The target was an HPt domain-containing protein from Saccharospirillum.

Target sequence: MTADQPDQHLDDAALTDLRDLLEDDFSDLIETFLGDARERYTELVALNQHPEPDAQTVRGTAHSFKGSCLNVGVTRLAQLCRRLEEMANADQLDSVDSLLADIGTELTEVERLLRSQYL

Starting nanobody (VHH), numbered sequentially along the chain: QVQLVESGGGLVQAGGSLRLSCAASGSIENFLALGWYRQAPGKQRELVAAIVNRGFTKYADSVKGRFTISRDNAKNTVYLQMNSLKPGDTAVYYCNLFQWRGGRRNEYWGQGTQVTVSS

The two are predicted to dock like this:
């Protein structure tokens, strides 16, 4: 069938090419990605706890988070961020709690995998 | 397809400076890596400098401290500031843009600009 949703956490081809390009600097890329991802997740959780969440800011943060994931081959997390971006764009923030939990769970799994397989 | 045009090369005395520009025909914001490579006669093309992700820079050891890569997303342009030039920097310099799309590498090269450093 078609090109489907990423069912893998990581794109090994993308990560391997980045490692070959960056050599000794690859670990810094991955650590920067992980730090930025945690910061953005923390921001999303805080925004969602506000009594009147700012949909524009949630959408922007989700969009940026998605872009960072795609750039390093973190494809499942990117898909979750895309879904959050879509919900924020449709102003459907009342129903995002489970999606944010999924993003947090996936980020934790991504960190574990990157550290064990690439760091 | 993205077209890349390098400019700013020329003849310069050792110790001098040049600034190379790489103008892209489209947006450079979504590329994973933006870079400069060089090729001297009879040698293989080698990486000179790259911007990876949104701000990681990688430099060849031979140019560290002398060259600076930068980008201007509004102008779709990548720059290479070359200071303290040495005769060994003589080469054709090529711009390269590189991105991931679903685990596939899309890569674009310019035509090159000659840099000649006289002693």
């Amino acid at each position: 069938m078609t090109a489907d949703q990423p069912d893998q956490h990581l794109d090994d081809a993308a990560l391997t090419d980045l490692r070959d390009l960056l050599e000794d600097d690859f670990s810094d890329l991955i650590e920067t990605f992980l730090g930025d991802a945690r910061e953005r997740y923390t921001e999303l959780v805080a925004l969602n706890q506000h009594p009147e969440p700012d949909a524009q800011t949630v959408r922007g943060t989700a969009h940026s988070f998605k872009g960072s994931c795609l750039n390093v081959g973190v494809t499942r997390l990117a898909q979750l961020c895309r879904r959050l971006e879509e919900m924020a764009n449709a102003d459907q923030l009342d129903s995002v709690d489970s999606l944010l939990a999924d993003i947090g769970t996936e980020l934790t799994e991504v960190e574990r995998l990157l550290r064990s397989q690439y760091l | 397809q993205v077209q890349l045009v390098e400019s700013g090369g020329g003849l310069v005395q050792a110790g001098g400076s040049l600034r190379l520009s790489c103008a892209a025909s489209g947006s450079i914001e979504n590329f994973l890596a933006l870079g400069w490579y060089r090729q001297a006669p009879g040698k293989q093309r080698e990486l000179v400098a790259a911007i990876v992700n949104r701000g990681f820079t990688k430099y060849a050891d031979s140019v560290k401290g002398r060259f600076t890569i930068s980008r201007d997303n509004a102008k779709n342009t990548v720059y290479l500031q070359m200071n303290s030039l040495k005769p060994g920097d003589t080469a054709v310099y090529y711009c390269n843009l590189f991105q991931w799309r679903g685990g596939r590498r899309n890569e674009y090269w310019g035509q090159g600009t000659q840099v000649t450093v006289s002693s």

Every structure and binding effect described here was inferred by computation, and none was measured.

## Design 1

The predicted outcome of L32I/F56Y for engagement of the target was a loss. The changes rebranched a leucine in CDR1 and added a hydroxyl to a ring in CDR2. Neither this design nor the starting nanobody could be placed reliably on the target, so no contacts explained the difference. The start remained the reference.

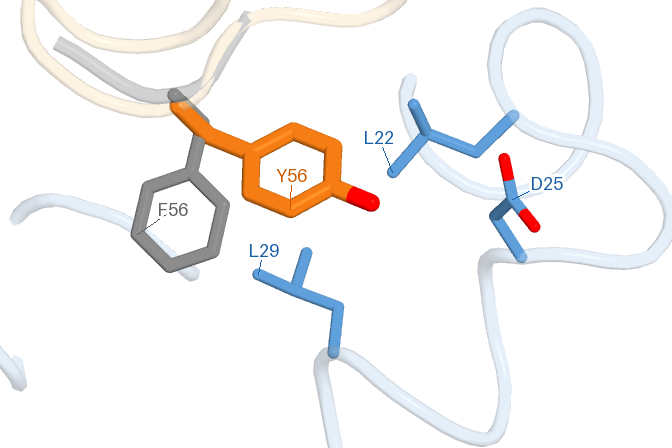
F56Y near target Leu22, Asp25 and Leu29, with the old binder superposed on the new pose, the old side chain gray, the new one orange and target residues blue. Dashes in these pictures mark polar contacts in a single prediction; a bond that most other predictions lack is treated as absent in the text.

## Design 2

The computed verdict on L32V/F56A was that binding worsened. Both changes removed hydrophobic bulk, but the binding mode stayed uncertain, and I could not tie the loss to either.

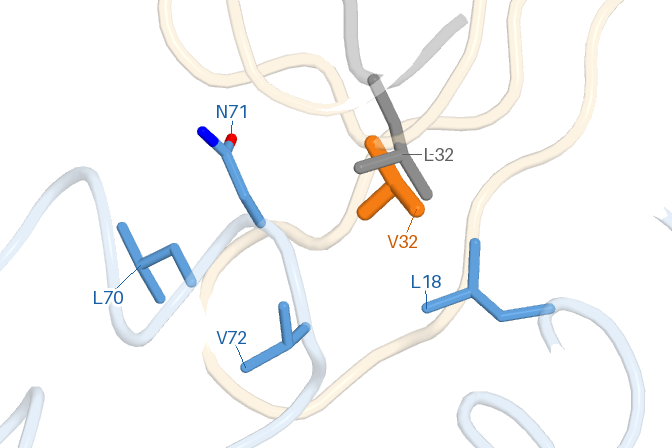
L32V beside target Leu18, Leu70, Asn71 and Val72.

## Design 3

If I had to sum up the prediction for L32Y/F56D in a word, it would be worse. CDR1 gained a ring while CDR2 exchanged one for a negative charge. Again there was no trustworthy pose to interpret, and the reference stood.

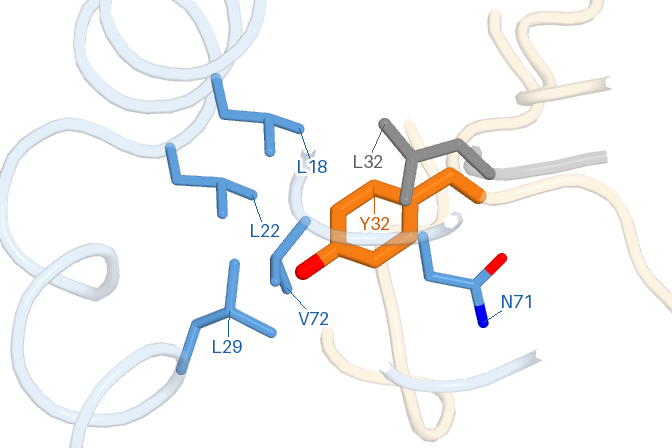
L32Y among target Leu18, Leu22, Leu29, Asn71 and Val72.

## Design 4

For this binder, N53D/W100Y was predicted to help binding, and a credible pose emerged. Asp53 in CDR2 lay against target Asn71 and hydrogen-bonded to it. Tyr100 in CDR3 rested on target Ala13, Ala14 and Asp17, hydrogen-bonding to Asp17 and the Ala13 backbone. Either loop could have supplied the anchor, and both changes entered the new reference.

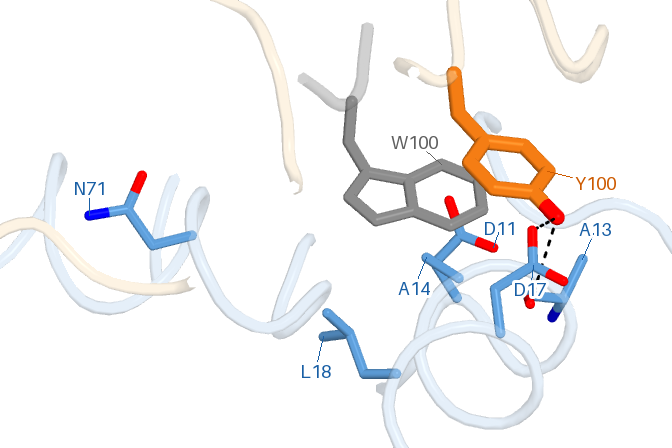
W100Y with target Asp11, Ala13, Ala14, Asp17 and Asn71.

## Design 5

Next came D53N/R54I/Y100W/R101E, and predicted affinity fell sharply. The pose became uncertain again. Binder Arg54 and Arg101 had made no consistent contacts, so undoing the previous pair of changes was the obvious suspect, although removing positive charge near an acidic surface may also have mattered.

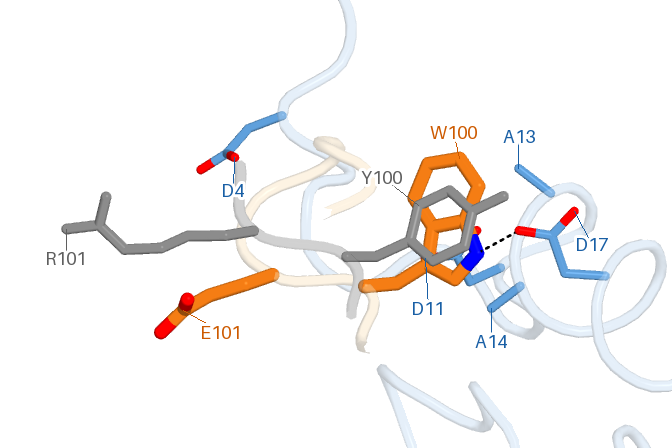
Y100W and R101E near target Asp4, Asp11, Ala13, Ala14 and Asp17.

## Design 6

Predicted affinity for the V52A/R54N/F56L/Y100I variant went far down, and no dependable pose survived. In the reference, binder Val52 touched target Leu18, Leu22 and Leu29, while Phe56 covered Leu22, Asp25, Asp28 and Leu29. Shrinking both plausibly uncovered this leucine patch, and isoleucine could not reproduce the side-chain hydrogen bonding of Tyr100. The individual costs could not be separated.

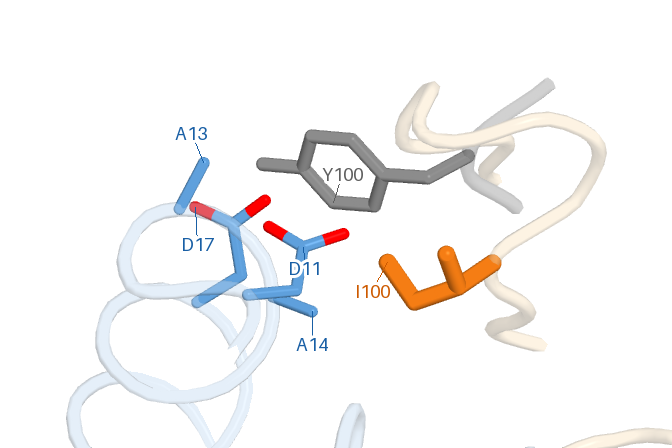
Y100I beside target Asp11, Ala13, Ala14 and Asp17.

## Design 7

R54L left predicted engagement of the target essentially unchanged. Where the CDR2 arginine had found no stable partner, leucine reached target Leu29, Thr32 and Phe33. That hydrophobic contact looked sensible but brought no clear benefit, so design 4 remained the reference.

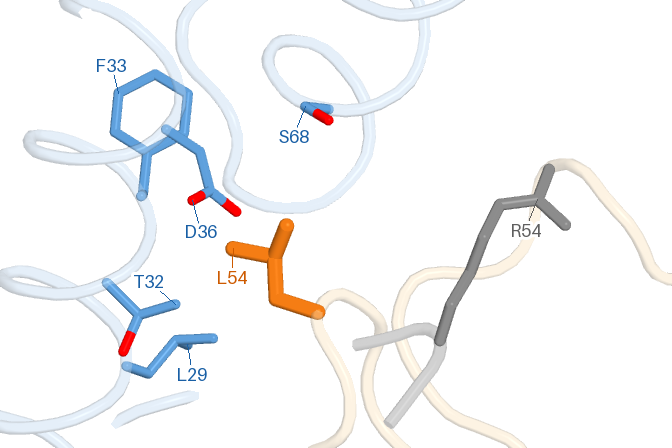
R54L near target Leu29, Thr32, Phe33, Asp36 and Ser68, with the old binder superposed on the new pose.

## Design 8

The verdict on F98K was a large improvement in predicted binding. The CDR3 phenylalanine had pressed against target Asp17, a poor partner for a nonpolar ring. Lysine only grazed that aspartate, but offered a complementary charge.

The interface also shifted. In CDR1, Asn30 and the Phe31 backbone gained hydrogen bonds to target Asn71, and Leu32 met target Val72. Binder Leu47, Lys58 and Tyr100 lost contact with target Leu21, Leu22 and Ala13, respectively. I inferred that relieving the mismatch let the nanobody seat better. This became the reference.

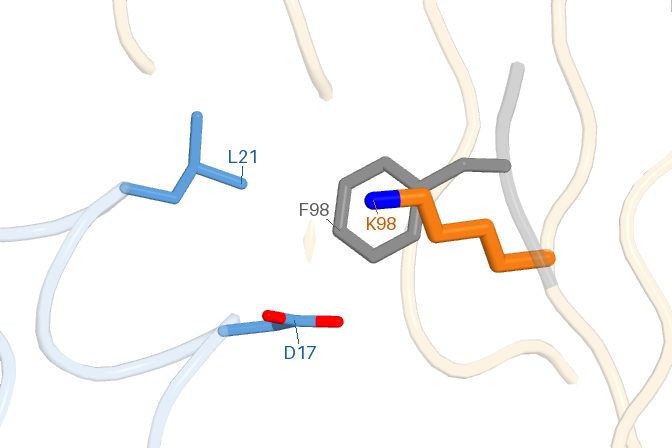
F98K next to target Asp17 and Leu21.

## Design 9

In a word, the prediction for V52T/D53G/G103L/R104E was better. In CDR2, Thr52 kept valine's contacts with target Leu18, Leu22 and Leu29, while Gly53 gave up aspartate's hydrogen bond and only brushed target Asn71. In CDR3, Leu103 reached target Pro6 and Gln79, which glycine had not; position 104 stayed without a regular partner.

Elsewhere, binder Lys98 formed a salt bridge with target Asp17, Arg54 moved toward target Asn71 and Val72, and Asn30 lost its hydrogen bond to Asn71. No single change could take the credit, and all four were carried forward.

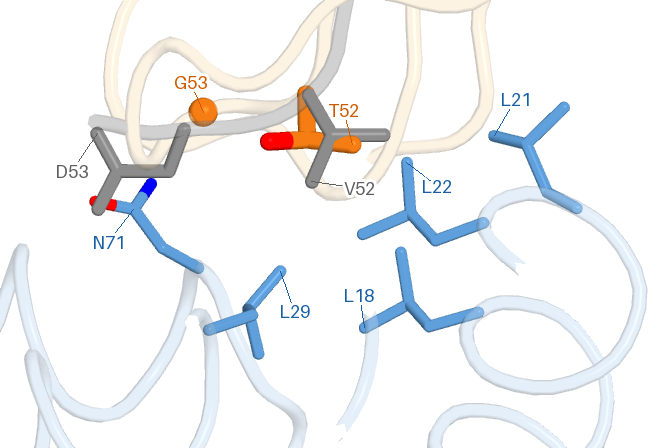
V52T and D53G with target Leu18, Leu21, Leu22, Leu29 and Asn71.

## Design 10

For this binder, R105L was computed to be roughly neutral. The CDR3 arginine had formed a salt bridge with target Asp11 and touched Ala14; leucine kept only the latter contact. The bridge seemed dispensable, perhaps because water competes well for exposed charges. Design 9 stayed the reference.

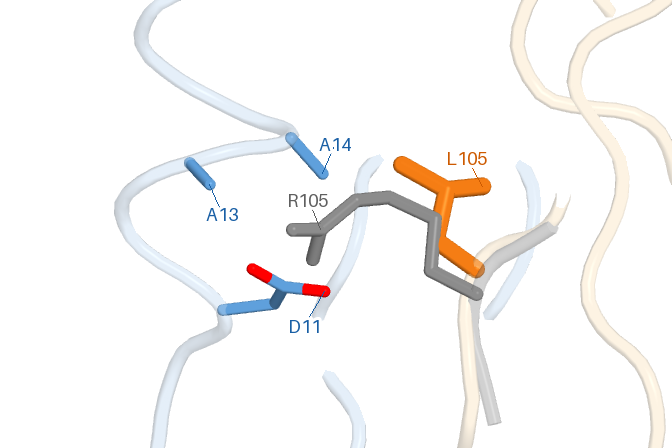
R105L near target Asp11, Ala13 and Ala14.

## Design 11

With L103F, predicted affinity held about level. Leucine in CDR3 had touched target Pro6 and Gln79, whereas phenylalanine lay against Leu70, Ala78, Gln79 and Arg82. The site apparently accepted either hydrophobic shape without rewarding the broader contact, and the change was not kept.

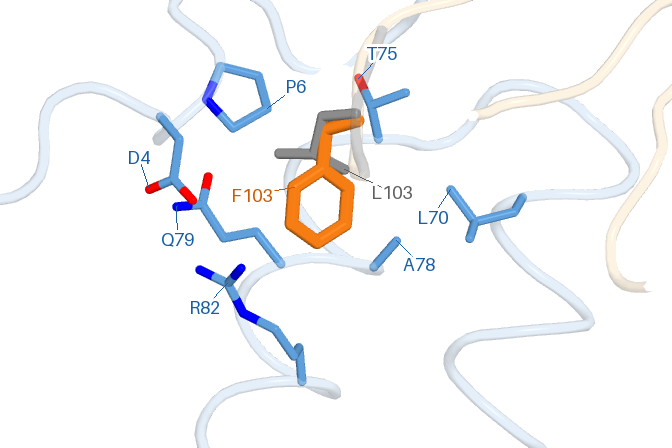
L103F with target Pro6, Leu70, Ala78, Gln79 and Arg82.

## Design 12

Predicted affinity for the Y100R variant dropped steeply. In the current reference, binder Tyr100 hydrogen-bonded to target Asp11 and also nestled against Leu70, Gly73 and Thr75. Arginine made a salt bridge with Asp11 but abandoned the other residues, and binder Lys98 lost its bridge to target Asp17. A new bridge from binder Arg105 to Asp17 did not rescue the design. The ring's fit seemed worth more than charge pairing.

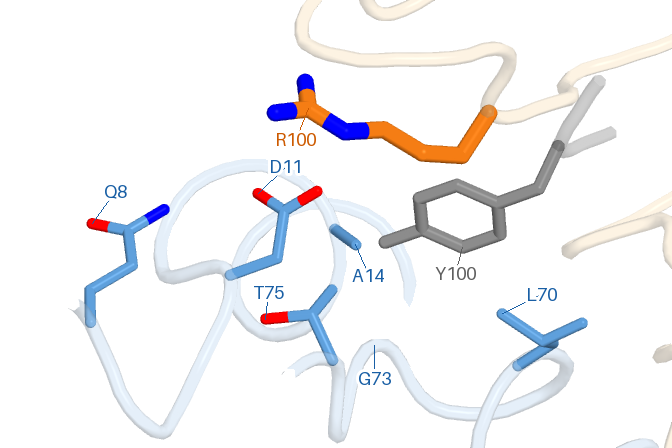
Y100R among target Asp11, Leu70, Gly73 and Thr75.

## Design 13

The modelled outcome of L32Y/R54K/F56W/Y100N was a loss of engagement. Binder Tyr32 gained a hydrogen bond to target Asp17 but left Val72, and Lys98 lost its salt bridge to that same aspartate, suggesting competition. Lys54 preserved arginine's polar links to target Asp36 and Ser68 but not its contacts with Thr32 and Phe33. Trp56 added target Asp25 to phenylalanine's partners.

Binder Asn100 still hydrogen-bonded to target Asp11 and touched Leu70, but missed Gly73 and Thr75. That fitted a need for the ring, without proving it. The reference was unchanged.

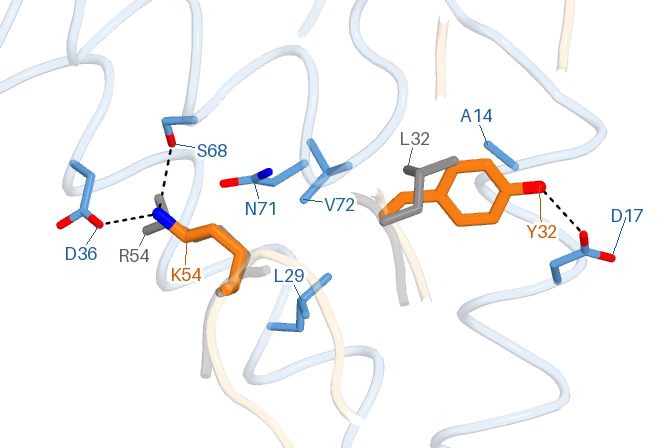
R54K and L32Y near target Ala14, Asp17, Leu29, Asp36, Ser68, Asn71 and Val72.

## Design 14

For T52V/R105L, the computed verdict was weaker binding. Val52 retained threonine's leucine contacts and added target Leu21, while Leu105 again gave up the bridge to target Asp11. Binder Arg54 also lost its hold on target Leu29 and Asp36. Since R105L alone had been neutral, I suspected T52V or the combination, though the contacts did not reveal why threonine should be preferred. Neither change was kept.

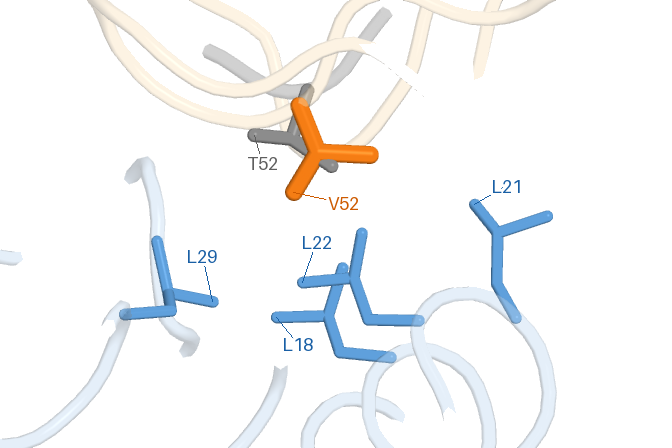
T52V against target Leu18, Leu21, Leu22 and Leu29.

## Design 15

My summary of the prediction for T52V/R54I/F56Y/Y100R would be much worse. Val52 touched the same leucines as threonine. Ile54 kept nonpolar contact around target Leu29, Phe33 and Val72 but lost arginine's polar bonds. Tyr56 hydrogen-bonded to target Asp25 while leaving Asp28 and Leu29, and Arg100 only skimmed target Asp11 and Ala14. Y100R had been very costly alone and could have explained the result, so the other changes were hard to judge. Design 9 stood.

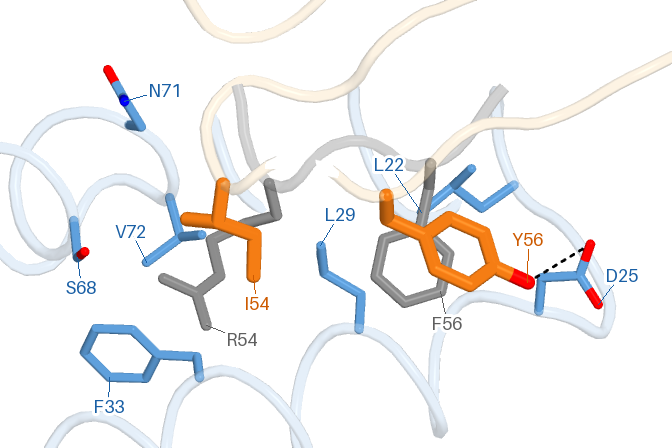
R54I and F56Y with target Leu22, Asp25, Leu29, Phe33, Ser68, Asn71 and Val72.

## Design 16

For this binder, R54A was predicted to aid binding. The arginine had looked productive, with a salt bridge to target Asp36, hydrogen bonds to Ser68 and the Thr32 backbone, and contact with Leu29, Phe33, Asn71 and Val72. Alanine touched only Leu29, while the neighbouring Gly53 backbone gained a hydrogen bond to target Asn71.

Perhaps burying and ordering the long charged side chain had cost more than its contacts returned. The backbone bond could not guarantee a gain, since design 15 also had it. This became the reference.

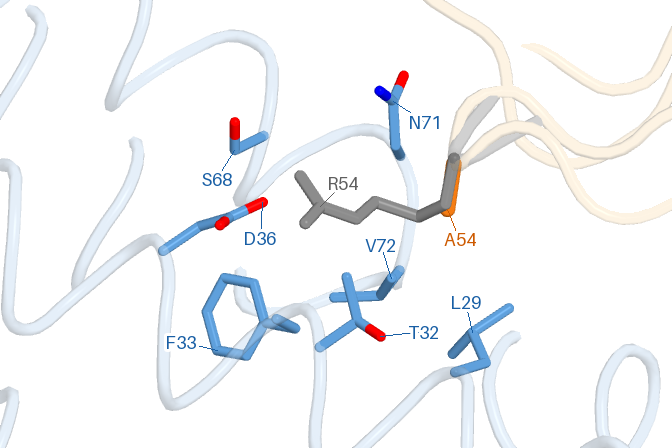
R54A near target Leu29, Thr32, Phe33, Asp36, Ser68, Asn71 and Val72.

## Design 17

Y100R was then tried on this reference, and predicted affinity worsened greatly. Arginine replaced tyrosine's hydrogen bond to target Asp11 with a salt bridge and kept Thr75, but lost Leu70 and Gly73. Over in CDR2, binder Ala54 and Lys58 came away from target Leu29 and Leu21, suggesting that Tyr100 helped position the whole nanobody. Tyrosine was retained.

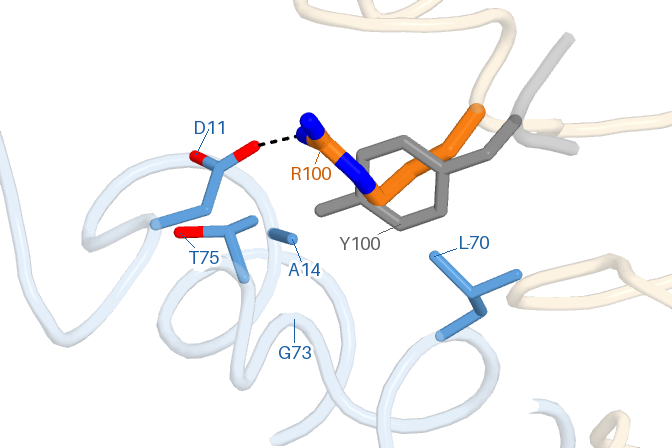
Y100R beside target Asp11, Ala14, Leu70, Gly73 and Thr75.

## Design 18

Predicted affinity for the N30T/R105W variant stayed about the same. In CDR1, Thr30 kept asparagine's contact with target Gly67 and added Leu70. In CDR3, Trp105 swapped arginine's salt bridge with target Asp11 for a hydrogen bond and leaned on Ala13 and Ala14. Both positions seemed tolerant, though opposing effects could have cancelled. Neither change was adopted.

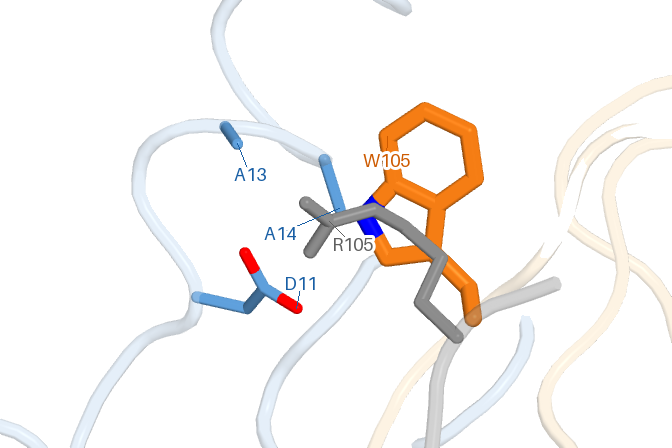
R105W with target Asp11, Ala13 and Ala14.

## What the target favored

Design 16 was the best overall, with a well-defined modelled interface and far better predicted binding than the start. It carried V52T/N53G/R54A/F98K/W100Y/G103L/R104E.

Final sequence: QVQLVESGGGLVQAGGSLRLSCAASGSIENFLALGWYRQAPGKQRELVAAITGAGFTKYADSVKGRFTISRDNAKNTVYLQMNSLKPGDTAVYYCNLKQYRGLERNEYWGQGTQVTVSS

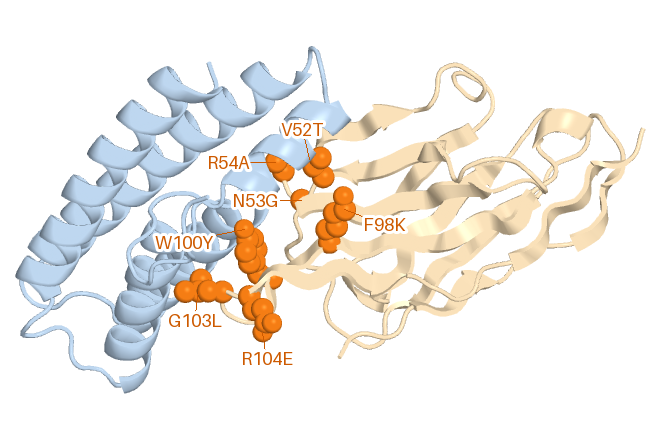
The whole final complex, with the target pale blue, the binder pale orange and side chains differing from the start as orange spheres.

In CDR3, the predictions favored lysine at binder position 98, opposite target Asp17, and tyrosine at 100, hydrogen-bonding to target Asp11 while fitting against Leu70, Gly73 and Thr75. These preferences had the clearest support from single changes.

Around CDR2, they favored covering the target's leucine patch: binder Thr52 against Leu18, Leu22 and Leu29, Phe56 against Leu22 and Leu29, and Ala50 and framework Leu47 against Leu21. Binder Lys58 also touched Leu21 and paired with target Glu23. Small residues suited positions 53 and 54, where the Gly53 backbone joined that of binder Phe31 in hydrogen-bonding to target Asn71. Binder Leu32 contacted target Ala14 and Val72. Every design altering position 32 or 56 fared worse, though neither was changed alone.

Binder position 103 accepted leucine or phenylalanine, and 105 did not need its charge. The predictions argued against phenylalanine at 98, arginine at 100 and, once the other changes were in place, arginine at 54. On this surface, an extra salt bridge or a broader contact was not enough by itself to improve predicted binding.